Q: The target is a DUF4258 domain-containing protein: MNIDEIRRSIQQGSYTISFTHTEKLRRRKIELAVIEEAVSNGQIIESYPDDPRGPSCLILGFTNTKRPIHVVCGHLGRDHILIITAYEPDREEWESDWKTRKGKKQP

The starting binder is a nanobody: QLQLVESGGGLVQAGGSMRLSCAASGTISSYFVGWHRQAPGKQRELVAKIGNDFTDYDDSVKGRFTISRDNTKNTVYLQMNSLKVEDTAVYYCAAVMPYDPDLSYWGQGTQVTVSS

Folding the sequences together gives this model.
Amino acid sequence: MNIDEIRRSIQQGSYTISFTHTEKLRRRKIELAVIEEAVSNGQIIESYPDDPRGPSCLILGFTNTKRPIHVVCGHLGRDHILIITAYEPDREEWESDWKTRKGKKQP
Amino acid sequence: QLQLVESGGGLVQAGGSMRLSCAASGTISSYFVGWHRQAPGKQRELVAKIGNDFTDYDDSVKGRFTISRDNTKNTVYLQMNSLKVEDTAVYYCAAVMPYDPDLSYWGQGTQVTVSS
Repeated sequence: MNIDEIRRSIQQGSYTISFTHTEKLRRRKIELAVIEEAVSNGQIIESYPDDPRGPSCLILGFTNTKRPIHVVCGHLGRDHILIITAYEPDREEWESDWKTRKGKKQP
Repeated sequence: QLQLVESGGGLVQAGGSMRLSCAASGTISSYFVGWHRQAPGKQRELVAKIGNDFTDYDDSVKGRFTISRDNTKNTVYLQMNSLKVEDTAVYYCAAVMPYDPDLSYWGQGTQVTVSS
């Protein structure tokens, strides 16, 4: 997946929110505007080529108030992005850079 | 849909070594794969976990157990050295999508029995 392609699809409205995760987004109080903002300045920090819903990736972006947001994206067909889920990363699971997982021992 | 099959368990004397294998029916490179164990009357506990570029271990097994992954064979291993009687348990392999703990697959388990 390519970050420029994802940004273009979000800008053009060519995206859908995953039905299975819609309620999780509501409980987390993460609005579409926050997701769009995070993707607009974000970078791909992990890739999931074996995702059973098709290849997906994890994007780290920030709100204009500097809150870190993780957005998980996949595809629905060639020209449509699927927003699978989004959340604020937990300090207990992520290093201060919000892109390195804690618990890493080697290599 | 992804199926996991553990093997390599059995009876071993305390101080001995054993290697468990977890064979997956498909590619697992995107998953965190963990070994869990459950002793009689106790809760299942995570023993070791491996991702693409990290490993993590329960304190009780650090220095004795090593988790490793061979993505070309879709297999994860647990090398268990210096086994103790308290390591006796059913060992389960689990593959979990990093962003969705509800998207997980579990094996049926393999018994490890450590005798003194």

A: All structures and binding changes here are computed predictions, unconfirmed by measurement.

Q: Is binding better after S29E/Y99V?

A: No, it's predicted to be worse. The binder's Ser29 hydrogen-bonds to target Asp50, while its Tyr99 lies against target Tyr48, Arg53, Val72 and Ile84 and hydrogen-bonds to Asp51 and Arg53. The mutant has no reliable pose. Valine lacks tyrosine's reach and hydroxyl, and glutamate may repel Asp50, so either could be responsible.

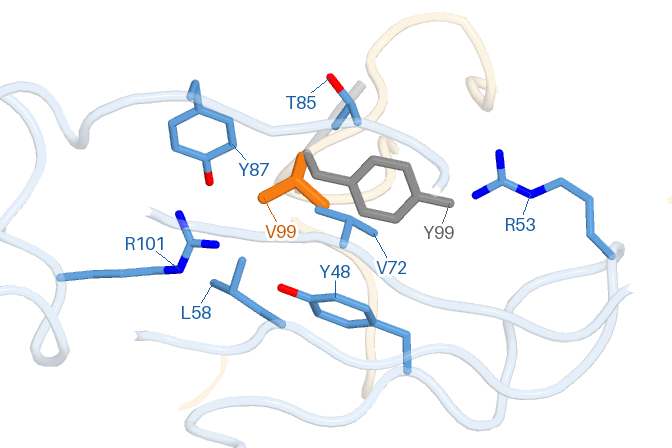
Y99V near target Tyr48, Arg53 and Val72, with the old side chain gray, the new one orange and target residues blue. Dashes in these pictures mark polar contacts in a single prediction; a bond that most other predictions lack is treated as absent in the text.

Q: Does F32Y strengthen the binder's hold?

A: No, predicted binding gets weaker. Binder Phe32 rests against target Arg101. Tyrosine adds only a hydroxyl, which may fit poorly there, but the mutant's placement is too uncertain to tell.

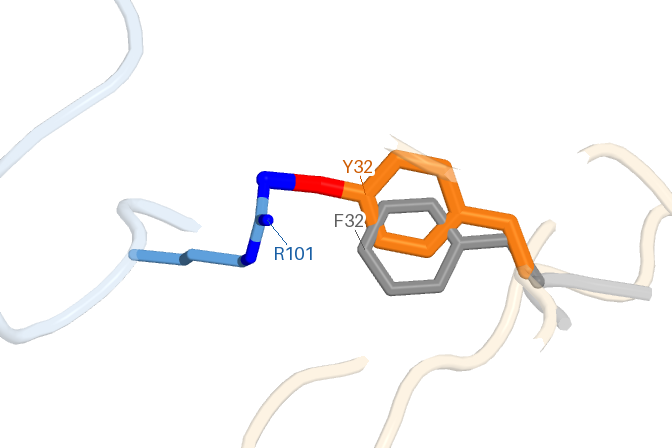
F32Y beside target Arg101.

Q: Is M97L likely to make the binder stickier?

A: No, likely less sticky. Binder Met97 touches target Tyr48 and Asp51. No trustworthy pose emerges with leucine, whose branched side chain may fit less easily than flexible methionine.

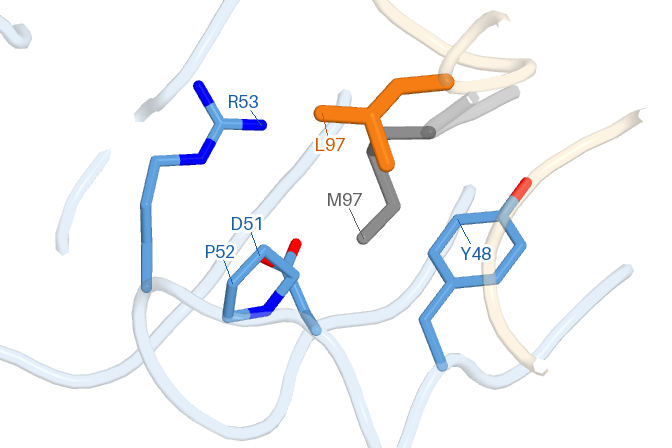
M97L near target Tyr48, Asp51 and Pro52.

Q: Is binding better after S29Y?

A: Better, yes, by prediction. Binder residue 29 gives up its side-chain hydrogen bond to target Asp50, keeps the backbone one, and now leans on target Pro49. A larger side chain apparently more than repays the lost bond. This mutant becomes the working design.

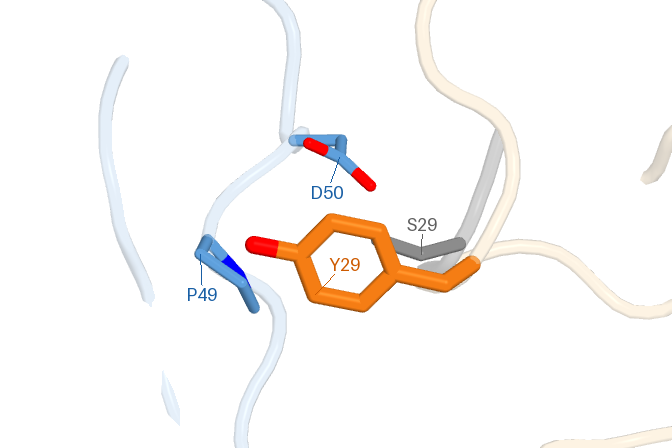
S29Y beside target Pro49 and Asp50.

Q: Does F54L/D56Y strengthen the hold?

A: Yes, it strengthens predicted binding, and both replacements are kept. In the binder's CDR2, Phe54 touches target Arg101, whereas leucine also reaches Gly103 in the same loop. Binder residue 56 makes no lasting contact before or after. That points toward leucine, though the pair doesn't isolate it.

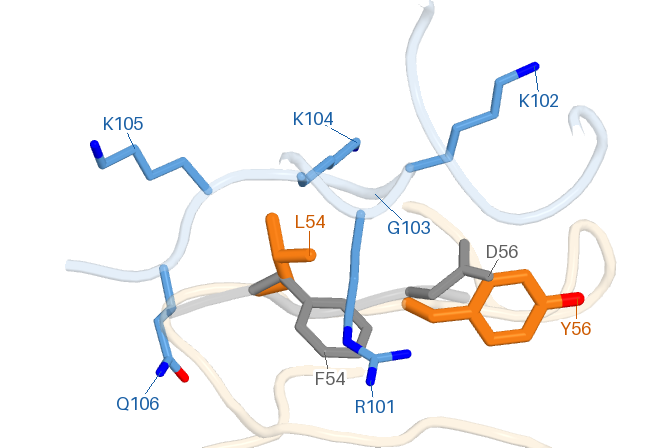
F54L/D56Y along the target loop from Arg101 to Gln106.

Q: Is S30K/D53Y likely to make it stickier?

A: No, likely far less sticky. Binder Ser30 sits against target Tyr48 and hydrogen-bonds to the side chain and backbone of Asp50, while binder Asp53 only grazes target Lys105. The mutant can't be placed reliably. Lysine is probably too long to reproduce serine's bonds, though the tyrosine may also hurt.

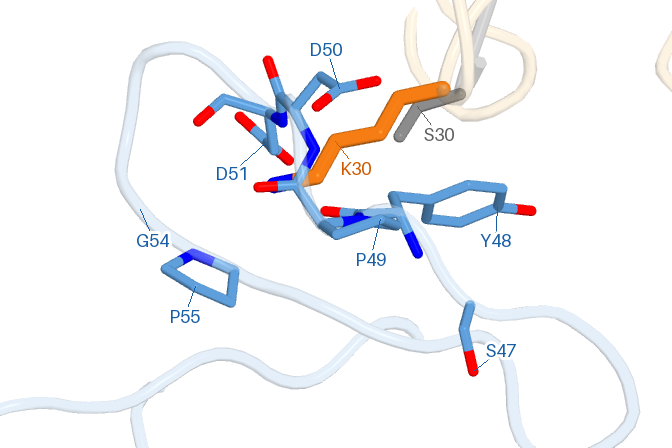
S30K overlaid on the earlier pose, near target Tyr48 and Asp50.

Q: Is binding better after L54Y/M97I?

A: No, it's computed to be worse. Binder Tyr54 keeps leucine's contacts and adds target Lys102, but binder residue 97 trades target Tyr48 and Asp51 for Pro52. As with M97L, losing methionine may be the cost, although the tyrosine could contribute.

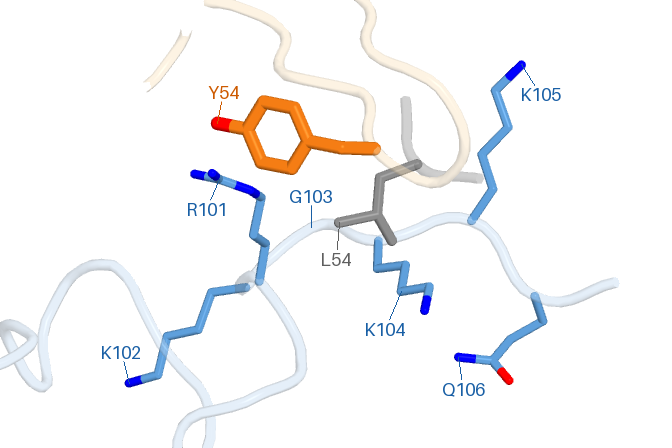
L54Y beside target Arg101, Lys102 and Gly103.

Q: Does F32D/L54Y/T55I/M97I tighten the grip?

A: No, predicted binding gets much weaker, with no dependable pose. Beyond the previous pair, this removes the binder's Phe32 ring from target Arg101 and replaces binder Thr55, whose backbone hydrogen-bonds to that of target Lys104. Aspartate might seem a good partner for arginine, but it offers no broad surface to rest against. The individual effects can't be separated.

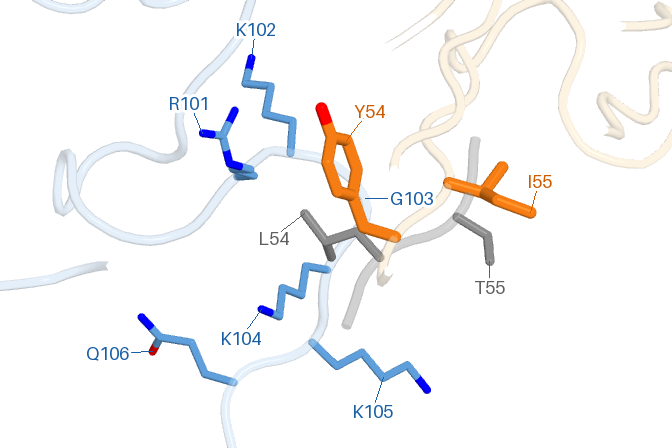
L54Y/T55I along target Arg101 to Gln106.

Q: Is Y29F/Y31F/N52H/L54I likely to make it stickier?

A: Yes, likely far stickier, and all four join the working design. Binder Phe31 settles onto target Pro52, which tyrosine only brushes. Binder His52 lies against target Glu46 and Tyr48, where asparagine hardly reaches Glu46. Binder Phe29 loses target Pro49 but keeps its backbone bond to Asp50, and binder Ile54 retains leucine's partners.

Elsewhere, the binder's Met97 and Tyr105 gain target Pro52, and its Tyr99 gains target Thr85. Closer packing overall is a plausible cause, with no single replacement taking the credit.

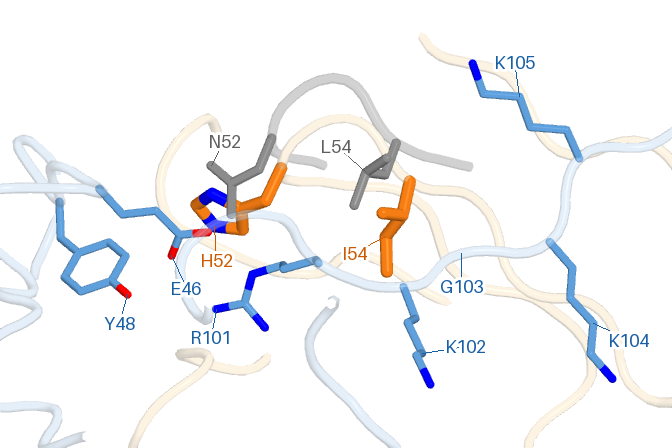
N52H/L54I near target Glu46, Tyr48, Arg101 and Gly103.

Q: Is binding better after I28V/F29T/I54F/Y56W?

A: No, it's predicted to be far worse. Binder Thr29 adds a hydrogen bond to target Asp50, and contacts at the other replaced positions are unchanged. Yet binder His52 loses target Glu46 and Tyr48, and binder Met97 loses target Pro52, so the harm may be indirect.

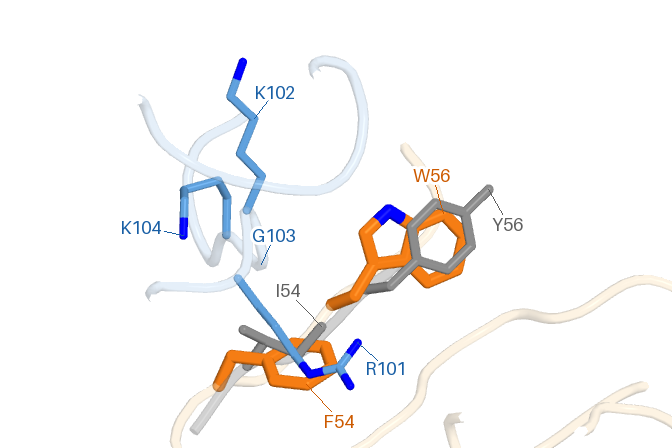
I54F/Y56W near target Arg101 to Lys104.

Q: Does H52N/I54F strengthen the hold?

A: No, modelled binding gets much weaker. Binder Phe54 still meets target Arg101 and Gly103, but binder Asn52 loses histidine's contacts with target Glu46 and Tyr48. The binder's Met97 also leaves target Pro52, and its Tyr99 leaves target Thr85. Losing histidine is a likely cause, though I54F appears in the previous mutant too.

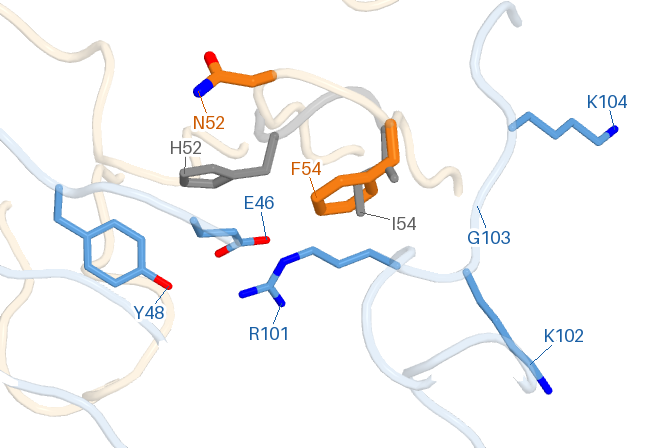
H52N/I54F near target Glu46, Tyr48 and Arg101.

Q: Is S30I likely to make it stickier?

A: No, likely far less sticky, and no credible pose results. This isolates binder Ser30. Isoleucine is bulkier and has no hydroxyl to offer target Asp50, suggesting that this spot needs a small hydrogen-bonding side chain.

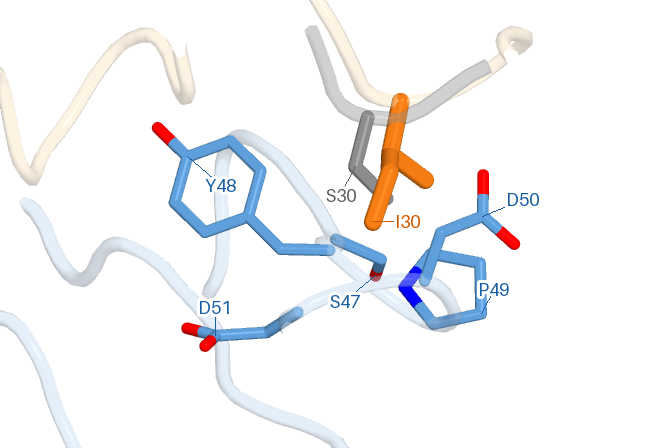
S30I overlaid on the earlier pose, near target Tyr48, Pro49 and Asp50.

Q: Is binding better after F31Y/Y56D?

A: Not better; it's predicted to be about unchanged, so the working design stays. Binder Tyr31 only skims target Pro52, which the binder's Met97 and Tyr105 also lose. New contacts from binder Ile50 and Asp53 to target Gln106 may compensate. Binder residue 56 still has no steady partner.

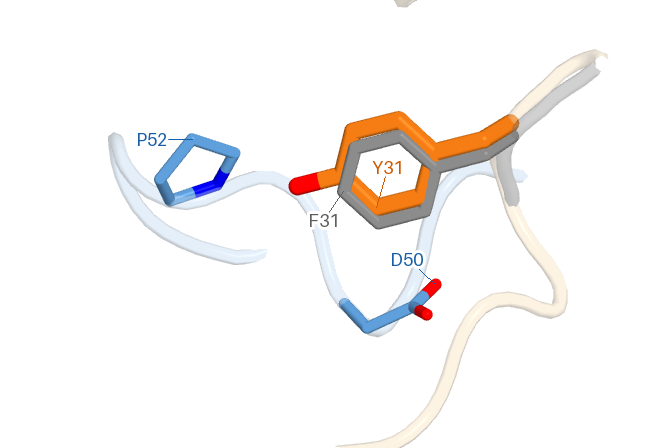
F31Y beside target Asp50 and Pro52.

Q: Does H52G tighten the grip?

A: No, predicted binding gets much weaker. Glycine has no side chain to lay against target Glu46 and Tyr48, and binder Met97 slips off target Pro52 as well. This lone replacement suggests that the histidine ring both makes contact and steadies the wider interface.

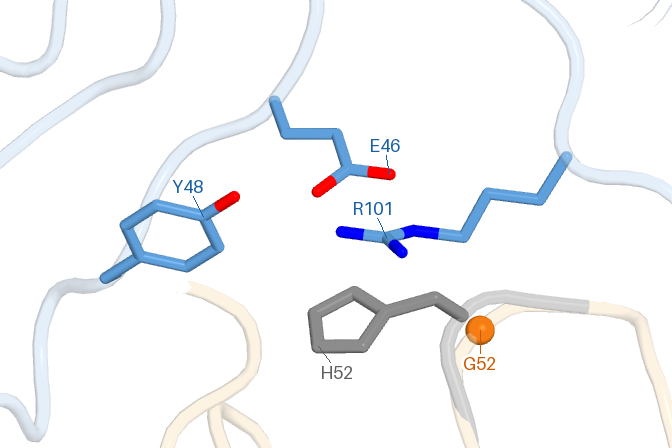
H52G near target Glu46, Tyr48 and Arg101.

Q: Is T27S/F31V/I54N/T55N likely to make it stickier?

A: No, likely far less sticky. In the working design, Thr27 touches target Asp50, Phe31 covers target Pro52, Ile54 meets target Arg101 and Gly103, and Thr55 grazes that same loop. Smaller or more polar side chains may weaken this packing, but the mutant's pose is too uncertain to show which matters.

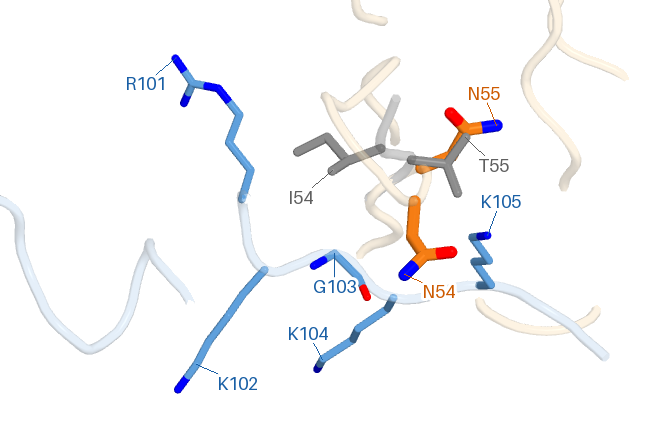
I54N/T55N overlaid on the earlier pose, along target Arg101 to Lys105.

Q: Is binding better after L103V?

A: No, it's computed to be far worse. Leu103, in the binder's CDR3, rests on target Pro52, while valine makes no stable contact. Binder His52 also loses target Glu46 and Tyr48. Valine is just one carbon smaller, so reach seems to matter here.

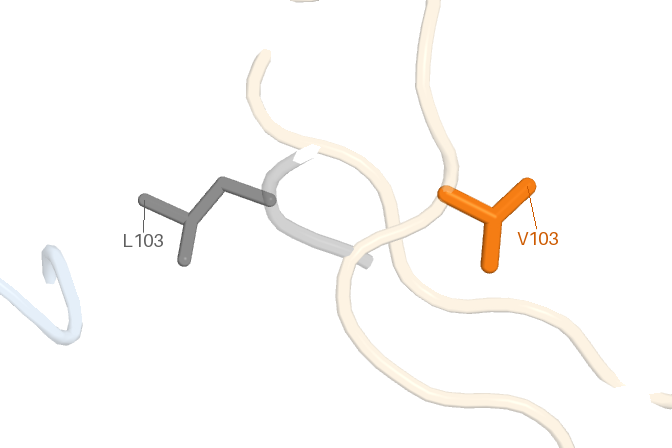
L103V, with the earlier binder overlaid on the mutant's pose.

Q: Does S30K/L103W strengthen the hold?

A: No, predicted binding gets much weaker. Binder Lys30 touches target Asp50 and Pro52 without serine's hydrogen bonds, and binder Trp103 loses leucine's contact with Pro52. The binder shifts, its Phe29, Phe31 and His52 losing contacts with target Asp50, Pro52 and Glu46 respectively. New bonds, including a salt bridge from binder Lys49 to target Glu93, apparently don't make up for that.

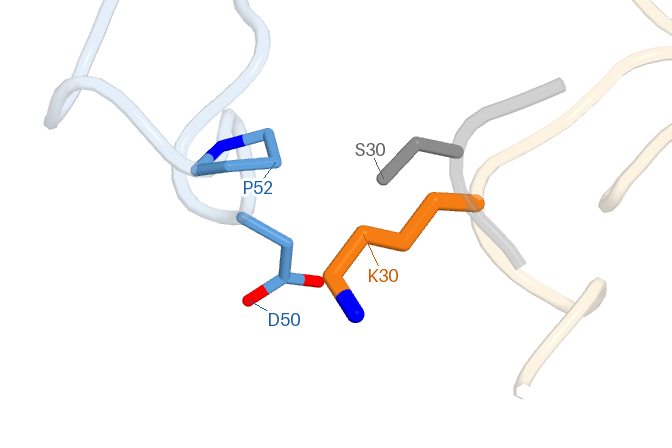
S30K near target Asp50 and Pro52, with the earlier binder overlaid on the mutant's pose.

Q: Is F29R likely to make it stickier?

A: No, likely about unchanged, so phenylalanine stays. Both residues bond to target Asp50 through their backbone, which may explain why such different side chains serve equally well.

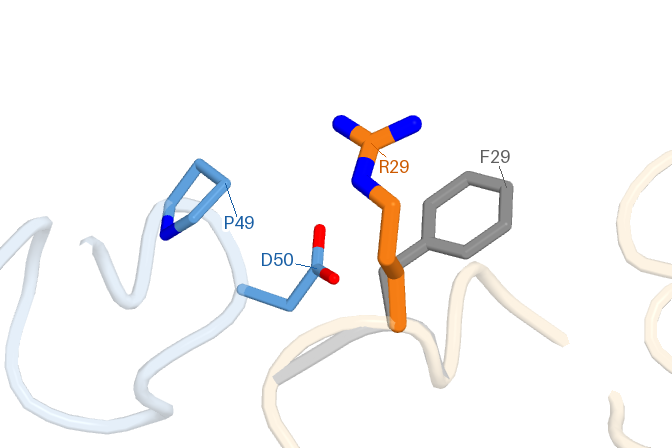
F29R beside target Pro49 and Asp50.

Q: Which design comes out best overall?

A: The one carrying S29F/Y31F/N52H/F54I/D56Y relative to the start. It has a confidently modelled interface and is predicted to bind far better. Its sequence is: QLQLVESGGGLVQAGGSMRLSCAASGTIFSFFVGWHRQAPGKQRELVAKIGHDITYYDDSVKGRFTISRDNTKNTVYLQMNSLKVEDTAVYYCAAVMPYDPDLSYWGQGTQVTVSS

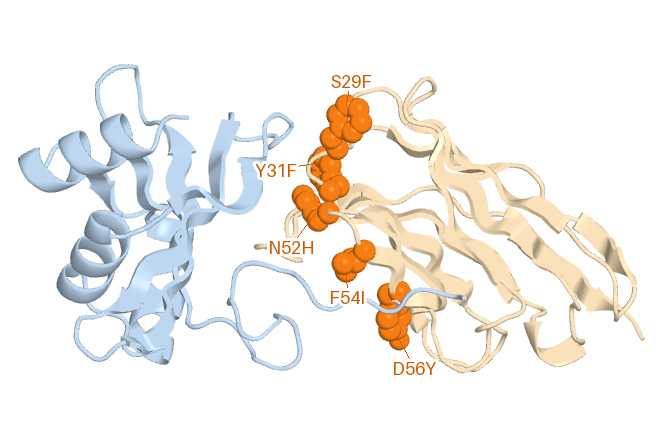
The final complex, with the target pale blue, the binder pale orange and the replaced side chains as orange spheres.

Q: What does this target want from a binder?

A: The predictions favor a close fit around target Glu46 to Arg53. On the binder, that means a small hydroxyl-bearing Ser30 for target Asp50, a His52 ring for target Glu46 and Tyr48, and flexible Met97 and nonpolar Leu103 around target Pro52. They also favor the plain ring of binder Phe32 against target Arg101. Binder Tyr99 looks central from its contacts, and an aliphatic residue seems to suit binder position 54, though neither is changed alone.

Binder position 29 accepts quite different large side chains, and position 56 appears tolerant. The predictions disfavor bulk at binder position 30, branching at 97, and smaller side chains at 52 or 103. They also caution against gaining a contact elsewhere at the expense of those around target Tyr48, Asp50 and Pro52.